A protein surface that mixes greasy side chains with charges and exposed backbone poses a chemical problem: a binder must cover the nonpolar parts without crowding them or stranding polar groups away from water. Our surface belongs to a tRNA-specific adenosine deaminase from Pseudomonadota, and our binder is a three-helix protein of 81 residues. All structures and binding outcomes here are computed predictions, untested by experiment.

The target sequence: MSTEQTDQQWMRQALDLAQHAADLGEVPVGALVVLDGQIIGRGWNRPITGHDPCAHAEVIALREAALAVQNYRLVNADLYVTLEPCMMCAGAIVHARIRRVIYGALEPKAGALSVSFKRSRWRISITSPT

The starting binder: SAEAAEEAKEERYRARLLSIAERFLPSGQMSRRQVLNFAWLMALVLMESEEAAERAFRRFLRRFRARFGEGNDDDDEGAAQ

A model of the two together, with the target as the first chain:
């Protein structure tokens, strides 16, 4: 199975979590932390229902993952998220030493008149060069 | 049939995304950029091919623009700040 096919399968599960958030009246954000081919953390957006301005899908998934491995440093783990992380979550991601962040985003238009959206299925950010 | 199943999948995709847009865009909880990024991600994950994903997304985008206008997204201003 290719890396792209594997990333697609993880992102599908993140979308299921995003659906759960939407069903509860939250912005549809879902997140997974994956290490060694296993999901070690899951989160879905709930700042409204949880009365917690930090209860973003990414932070929740990072916290669950850190508890699972008993370490706040999630070296070699990948984060899948259905929307581009905000500034708060980006900071948490860097602190957690996440290897790759995979999220959906439209590429900027290429060429003169194109509304092409074919250039990238995902954006991948490498947060730790170590 | 395979064609009927694909068309039904596209219809569910479109209805769902319009519902999300109607719920979260007027309240300001999502920007236009966030709705469109989410819609494209869903198309890429849910459709059988990239061609089908592009068709589904373009049809959604047409409906989205008809309902919410052509306006600029918040993402048009990101680099200017």
């Amino acid at each position: 199975m290719s890396t792209e096919q594997t990333d697609q399968q993880w992102m599908r599960q993140a979308l299921d979590l995003a659906q759960h958030a939407a069903d509860l009246g939250e912005v549809p954000v879902g997140a997974l932390v994956v290490l060694d081919g296993q999901i070690i953390g899951r989160g879905w957006n709930r700042p409204i229902t949880g009365h917690d301005p930090c209860a973003h899908a990414e932070v929740i998934a990072l916290r669950e993952a850190a508890l699972a491995v008993q370490n706040y440093r999630l070296v070699n783990a990948d984060l899948y998220v259905t929307l581009e992380p905000c500034m708060m979550c980006a900071g948490a991601i860097v602190h957690a030493r996440i290897r790759r962040v995979i999220y959906g985003a439209l590429e900027p238009k290429a060429g003169a008149l194109s509304v092409s959206f074919k250039r990238s299925r995902w954006r991948i950010s490498i947060t730790s060069p170590t | 049939s395979a064609e009927a199943a694909e068309e039904a999948k596209e219809e569910r995709y479109r209805a769902r995304l319009l519902s999300i847009a109607e719920r979260f865009l007027p309240s300001g909880q999502m920007s236009r950029r966030q709705v469109l990024n989410f819609a494209w991600l869903m198309a890429l994950v849910l459709m059988e091919s990239e061609e089908a994903a592009e068709r589904a997304f373009r049809r959604f985008l047409r409906r989205f623009r008809a309902r919410f206008g052509e306006g600029n997204d918040d993402d048009d201003e990101g680099a200017a700040q």

Each variant is built on the current lead, initially the starting binder, and compared with it. Replaced residues always belong to the binder, and the partners they touch belong to the target.

We begin with M30Y/L61Y. Met30, in the loop between the binder's first two helices, rests on the target's Val27 and Pro28; Leu61, in helix 3, has no steady partner. With both tyrosines in place, predicted binding is far weaker than for the starting binder. The complex cannot be modelled reliably, so there are no new contacts to interpret.

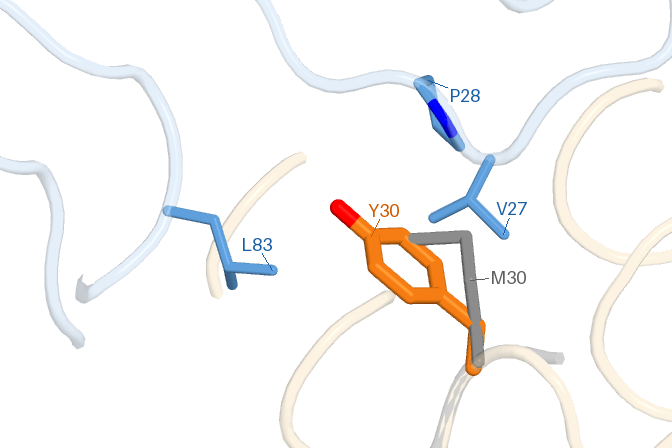
M30Y beside target Val27, Pro28 and Leu83, with the old side chain gray, the new one orange and target residues blue. Only one of the repeated predictions is pictured each time, with dashes for its possible hydrogen bonds; the text goes by what most predictions agree on, which may be fewer bonds.

M30F/F57V changes the same methionine along with Phe57, which reaches from helix 3 to the target's Leu106 and Phe117. Owing to this pair, the modelled complex weakens greatly. Phe30 keeps the old partners and adds Leu83, and binder Leu36 settles against Leu106, but Val57 holds nothing steadily. Losing the ring's nonpolar cover may contribute, as may stiffening the side chain at 30.

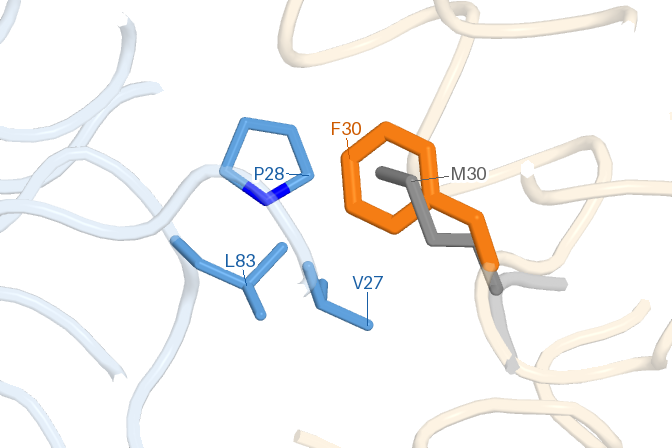
M30F with target Val27, Pro28 and Leu83.

In Q29R/W40A, the loop residue Gln29 only grazes target Val27 and Ile48, while Trp40 in helix 2 lies against Leu106 and Phe117. The binder bearing these replacements is predicted to engage the target more tightly, and it becomes the current lead. Arg29 hydrogen-bonds to the backbone of Gly25, and Ala40 retains Leu106. Arginine's reach may help, or removing the bulky indole may let helix 2 seat better; the two effects are not separated.

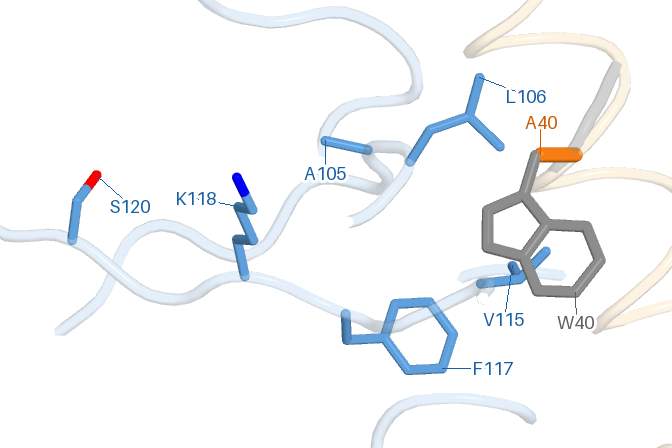
W40A with target Ala105, Leu106, Val115 and Phe117.

Consider F24K/E54D/F57Q. Phe24, in helix 1, covers the target loop from Gly25 to Pro28. In helix 3, Glu54 has no steady partner, and Phe57 now meets Leu106 and Leu113. With these replacements in place, predicted binding is far weaker than for the lead. No dependable arrangement emerges. Exchanging two interface rings for polar side chains plausibly sacrifices much nonpolar burial.

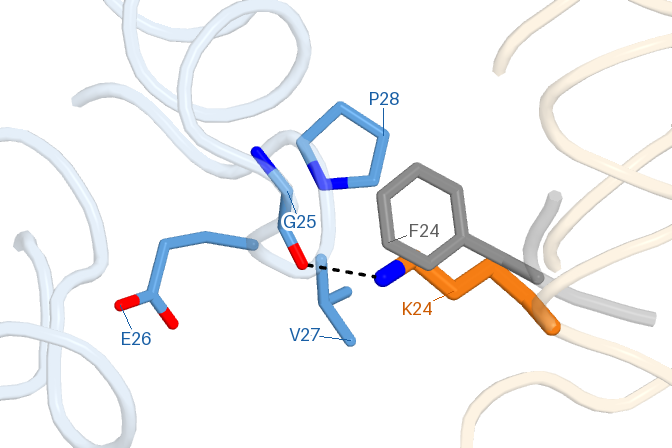
F24K against target Gly25, Glu26, Val27 and Pro28.

R33W/L36V alters helix 2, where Arg33 forms a salt bridge with target Glu84 and Leu36 brushes Leu106. Owing to the pair, the predicted complex weakens sharply. Trp33 trades the salt bridge for contact with Pro108, while Val36 remains marginal. A large indole may be awkward beside the carboxylate, and valine is a poorer helix former than leucine.

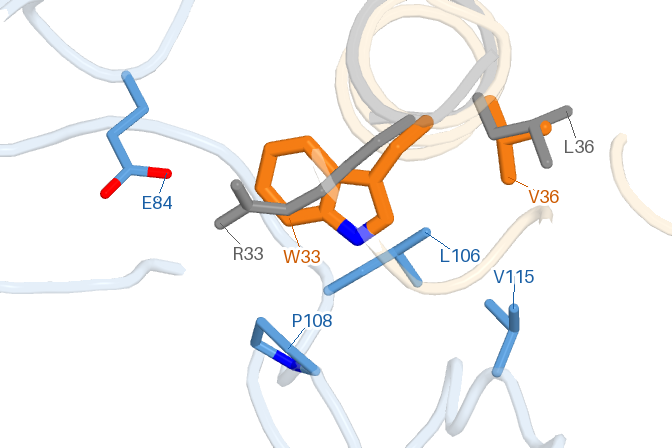
R33W and L36V with target Glu84, Leu106, Pro108 and Val115.

M30Y/M42Y replaces two methionines: Met30 on target Val27 and Pro28, and Met42, in helix 2, on Leu15. The binder bearing both tyrosines is expected to engage the target far less tightly than the lead. Each ring keeps its predecessor's partners, and contacts appear elsewhere, but binder Arg33 loses Glu84 and binder Val45 loses Met11. Rigid rings may fit less well where flexible chains could adapt.

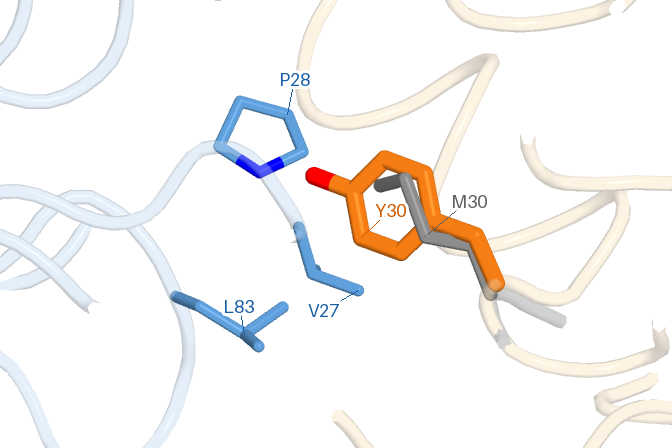
M30Y with target Val27, Pro28 and Leu83.

F38H/E54R pairs the unengaged Glu54 with Phe38, which projects from helix 2 among target Leu15, Ala18, Pro28 and Thr82. With these replacements in place, predicted binding is about the same, and the lead stands. His38 keeps only Pro28, Arg54 finds no partner, and binder Arg33 loses its salt bridge. Apparently neither that bridge nor the full phenyl contact is indispensable.

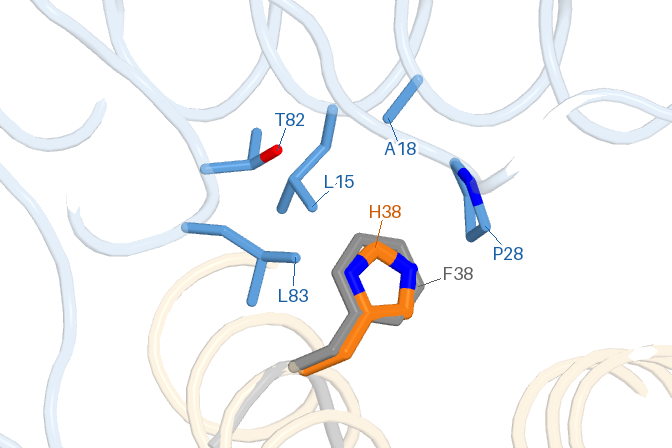
F38H among target Leu15, Ala18, Pro28, Thr82 and Leu83.

In R23K/Q34V/L44E, Arg23 of helix 1 hydrogen-bonds to the backbone of target Ala22, while Gln34 and Leu44 of helix 2 lean on Leu83 and Phe117, respectively. Owing to these replacements, the modelled complex weakens. Lys23 and Val34 preserve the old contacts, and Glu44 lies against Val115 and Phe117. A carboxylate shedding water beside nonpolar groups is a plausible cost, though it is not tested alone.

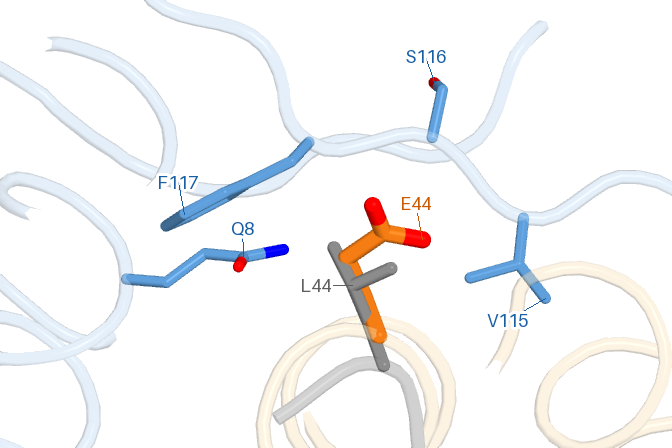
L44E with target Gln8, Val115, Ser116 and Phe117.

Now take R16L/L36K/N37L. Arg16 in helix 1 hydrogen-bonds to target Gln19, and Leu36 skims Leu106. Asn37, in helix 2, touches Ala105 and hydrogen-bonds to the backbone of Leu106. The binder bearing this set is predicted to engage the target far less tightly. Its placement is too uncertain to read. Leucine cannot make asparagine's hydrogen bond, so a target backbone group may be left unsatisfied, with a new charge nearby.

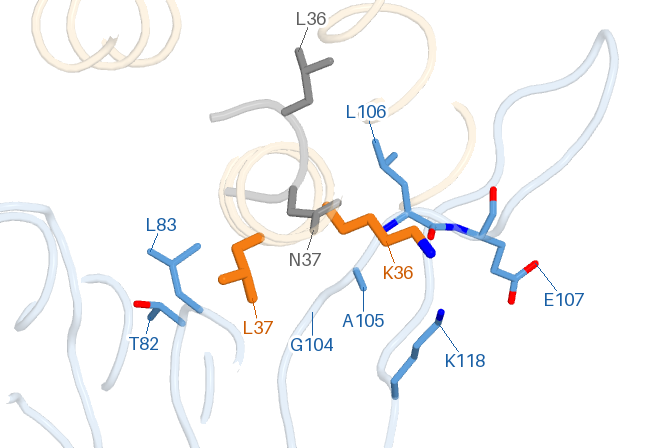
N37L and L36K, laid onto the lead's pose, near target Gly104, Ala105, Leu106 and Glu107.

F38Y/L41F/F57S changes Phe38 in its nonpolar niche, Phe57 on target Leu106 and Leu113, and Leu41, which extends from helix 2 to Met11, Leu15 and Thr82. With these replacements in place, predicted binding is weaker. Phe41 adds Gly104 and Trp122, but Tyr38 keeps only Leu15 and Pro28, and Ser57 disengages. The binder shifts and its Phe24 leaves Pro28, suggesting that extra bulk on helix 2 disturbs the fit elsewhere.

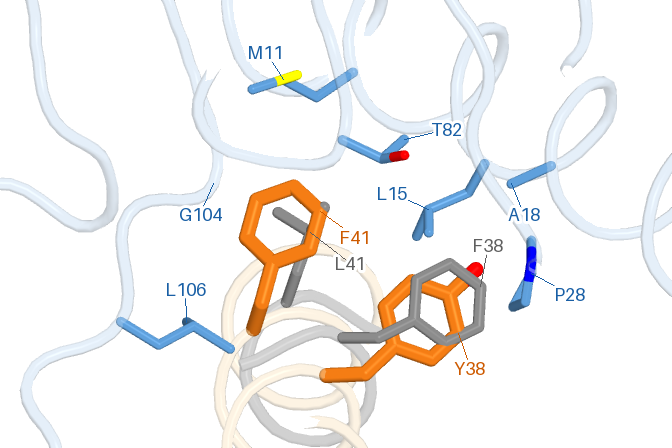
L41F and F38Y with target Met11, Leu15, Pro28, Thr82 and Gly104.

M30Q/F38M replaces two neighbors of target Pro28: Met30, which also touches Val27, and Phe38, which also touches Leu15, Ala18 and Thr82. Owing to the pair, the predicted complex weakens greatly. No trustworthy binding geometry results. Since histidine was tolerated at 38, suspicion leans toward the polar amide at 30, but neither replacement is isolated.

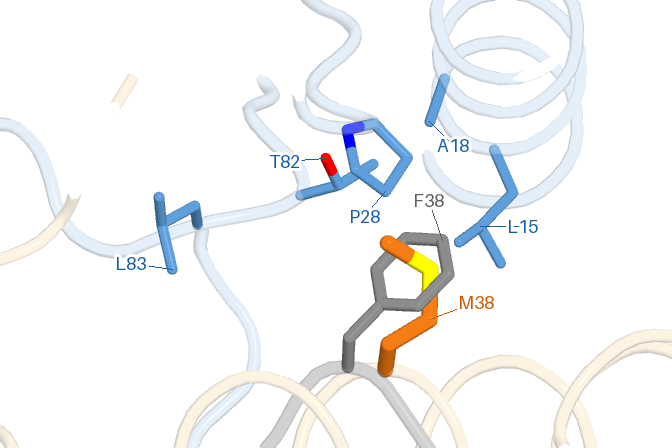
F38M among target Leu15, Ala18, Pro28, Thr82 and Leu83.

R16Y/F38L/A80S changes Arg16, hydrogen-bonded to target Gln19; Phe38, in the same niche; and Ala80, in the binder's tail, which just reaches His56. The binder bearing these replacements is predicted to engage the target more tightly, and it becomes the current lead. Tyr16 lies against Gln19, Leu38 lightly touches Leu15, Pro28, Thr82 and Leu83, and Ser80 has no steady partner. These contacts do not readily explain the gain, although a compact leucine might ease crowding.

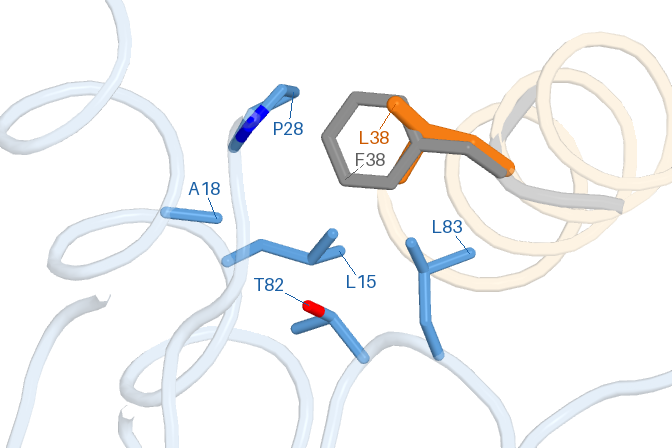
F38L among target Leu15, Ala18, Pro28, Thr82 and Leu83.

In L36F/L41M, Leu36 is at the edge of target Leu106, while Leu41 meets Met11, Leu15, Thr82 and now Phe117. With both replacements in place, predicted binding is weaker than for the new lead. Phe36 remains peripheral, Met41 exchanges Phe117 for Trp122, and binder Gln34 leaves Leu83. As with phenylalanine at 41, a longer reach may fit this spot less well than leucine's branched shape.

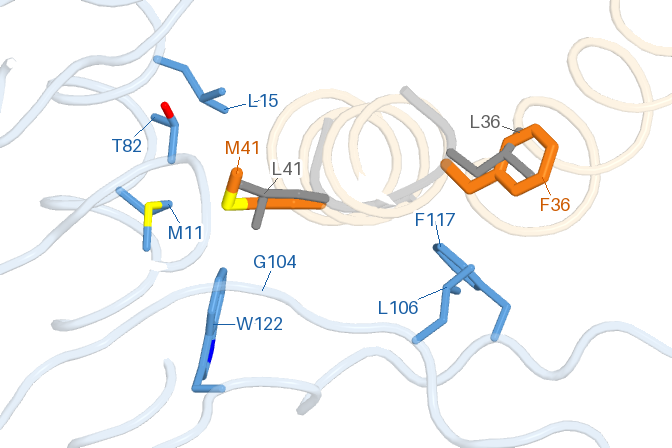
L41M and L36F with target Met11, Leu15, Thr82, Leu106, Phe117 and Trp122.

E54D/L61I concerns helix 3, where Glu54 now rests on target Leu113 and Leu61 has no steady contact. With this pair, the modelled complex holds about as before, and the lead is retained. Asp54 grazes Val115 and Ile61 grazes Leu113. Both positions seem peripheral enough to absorb conservative changes.

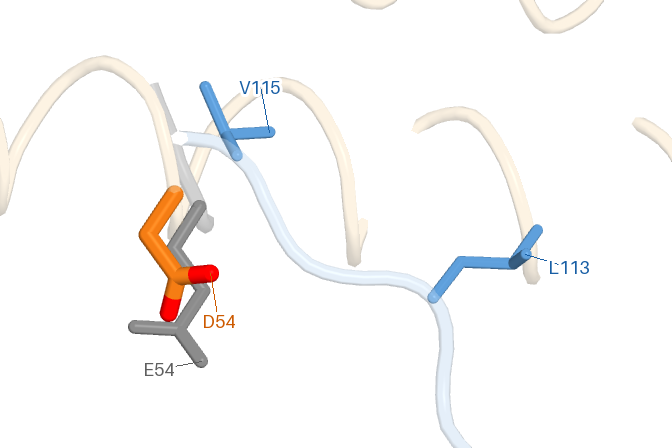
E54D near target Leu113 and Val115.

I20L/L38K replaces Ile20, which sits in helix 1 against target Pro28, and Leu38, lightly touching its niche. The binder bearing the pair is expected to engage the target far less tightly. Leu20 keeps Pro28, and Lys38 both touches it and hydrogen-bonds to its backbone. Binder Phe24 loses Gly25, however, and binder Arg29 loses the salt bridge it makes to Glu26 in the lead. The hydrogen bond probably cannot repay placing a charge in such nonpolar surroundings.

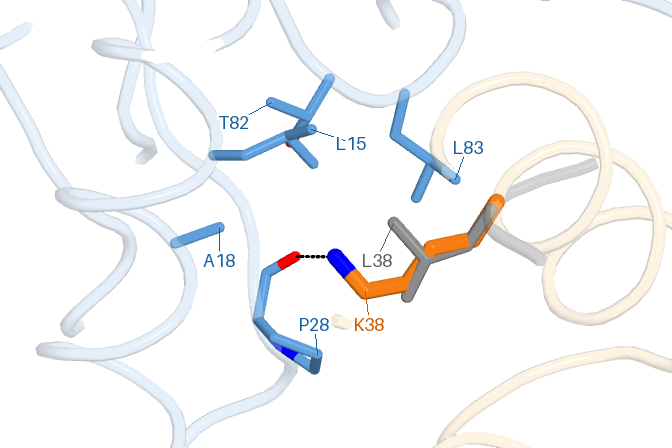
L38K among target Leu15, Ala18, Pro28, Thr82 and Leu83.

Y16M/I20L/F57V changes Tyr16 on target Gln19, Ile20 on Pro28, and Phe57 on Leu106 and Leu113. With these replacements in place, predicted binding is weaker. Met16 makes only glancing contact, Leu20 leaves Pro28 and brushes Ala22, and Val57 touches Leu106 and Val115. Helix 2 gains contacts, but the binder's bridge to Glu26 disappears. A looser helix 1 and the missing ring at 57 could each contribute.

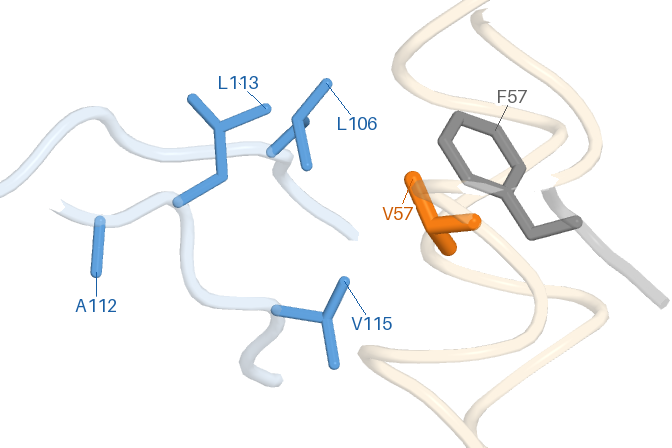
F57V with target Leu106, Ala112, Leu113 and Val115.

In R29L/L61R, Leu61 is unengaged, whereas Arg29 hydrogen-bonds to the backbone of target Gly25, pairs with Glu26 and lies along Val27. With these changes, the predicted complex stays about as strong, so the lead remains. Leu29 merely brushes Val27 and Ile48, Arg61 finds no partner, and the binder shifts, bringing its Phe57 against Trp122. Arginine's polar contacts may be worth little in competition with water, or the shift may compensate.

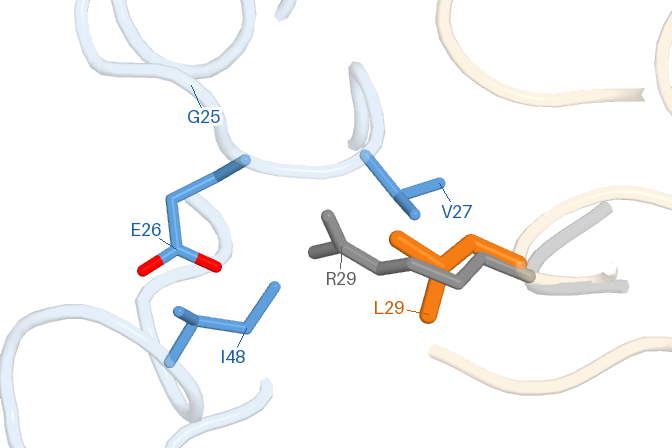
R29L with target Gly25, Glu26, Val27 and Ile48.

L36A/E50D shortens Leu36, at the fringe of target Leu106, and Glu50, which has no steady partner from helix 3. The binder bearing both is predicted to engage the target about as tightly as the lead, and is not carried forward. Ala36 still skims Leu106, and Asp50 just reaches Arg119. Neither original side chain appears to contribute much.

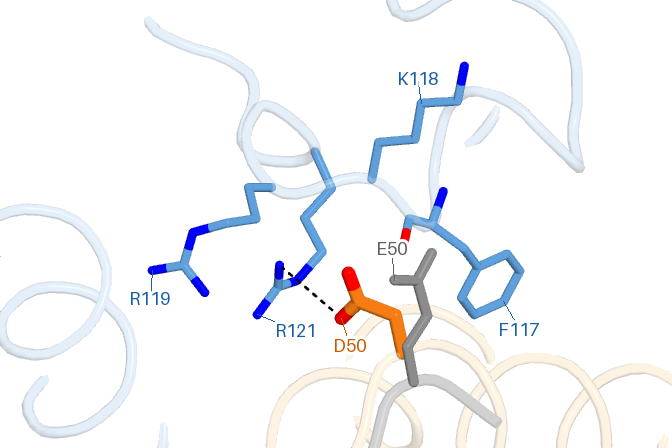
E50D near target Phe117, Lys118, Arg119 and Arg121.

F24I/M30L/M42F replaces Phe24 over target Gly25 to Pro28, Met30 on Val27 and Pro28, and Met42 on Leu15. With this set in place, predicted binding is far weaker. Leu30 and Phe42 keep their partners, but Ile24 only grazes Glu26. The binder shifts, its Ile20 leaves Pro28, and its Arg29 loses the salt bridge. A short, branched side chain probably cannot cover this loop as a flat ring does.

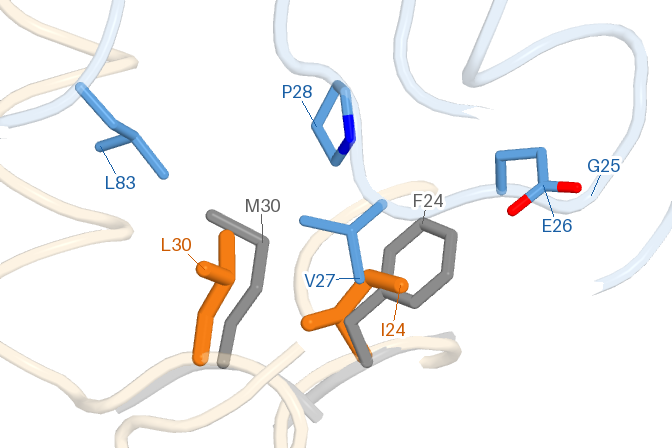
M30L and F24I against target Gly25, Glu26, Val27, Pro28 and Leu83.

The best design overall therefore carries R16Y/Q29R/F38L/W40A/A80S. It has a confidently modelled interface and is predicted to bind far better than the starting binder.

Its sequence: SAEAAEEAKEERYRAYLLSIAERFLPSGRMSRRQVLNLAALMALVLMESEEAAERAFRRFLRRFRARFGEGNDDDDEGASQ

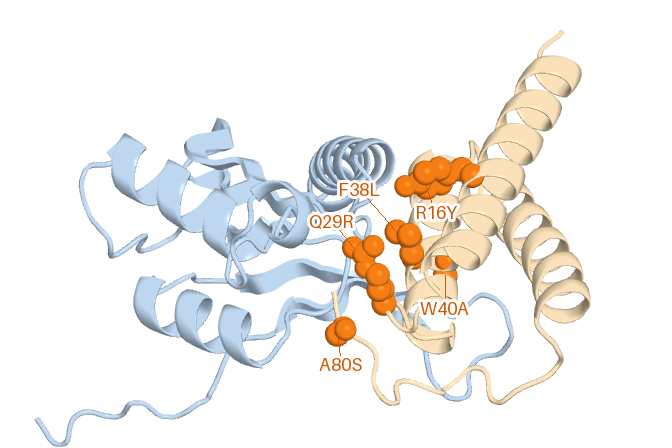
The whole final complex, with the target pale blue, the binder pale orange and side chains that differ from the start as orange spheres.

What does this target want? Because replacements came in groups, each preference is an inference. The predictions favor a largely nonpolar grip on three regions. Over the target's Gly25 to Pro28 loop, they favor binder Ile20, aromatic Phe24 and flexible Met30. Against the target helix carrying Met11 and Leu15, they favor Leu41 and Met42, with Val45 alongside and an uncharged residue such as leucine at 38. Over target Leu106, Leu113, Val115 and Phe117, they favor a small side chain at binder position 40, nonpolar Leu44 and the ring of Phe57.

Among polar contacts, the predictions favor keeping binder Asn37 bonded to the backbone of target Leu106. Binder Tyr16 and Arg29 belong to the best design, but the salt bridges to target Glu26 and Glu84 appear dispensable, and binder positions 36, 50, 54 and 61 tolerate some variation. The changes to avoid are charges at binder positions 38 and 44, rings at 30, 41 and 42, and loss of the rings at 24 and 57.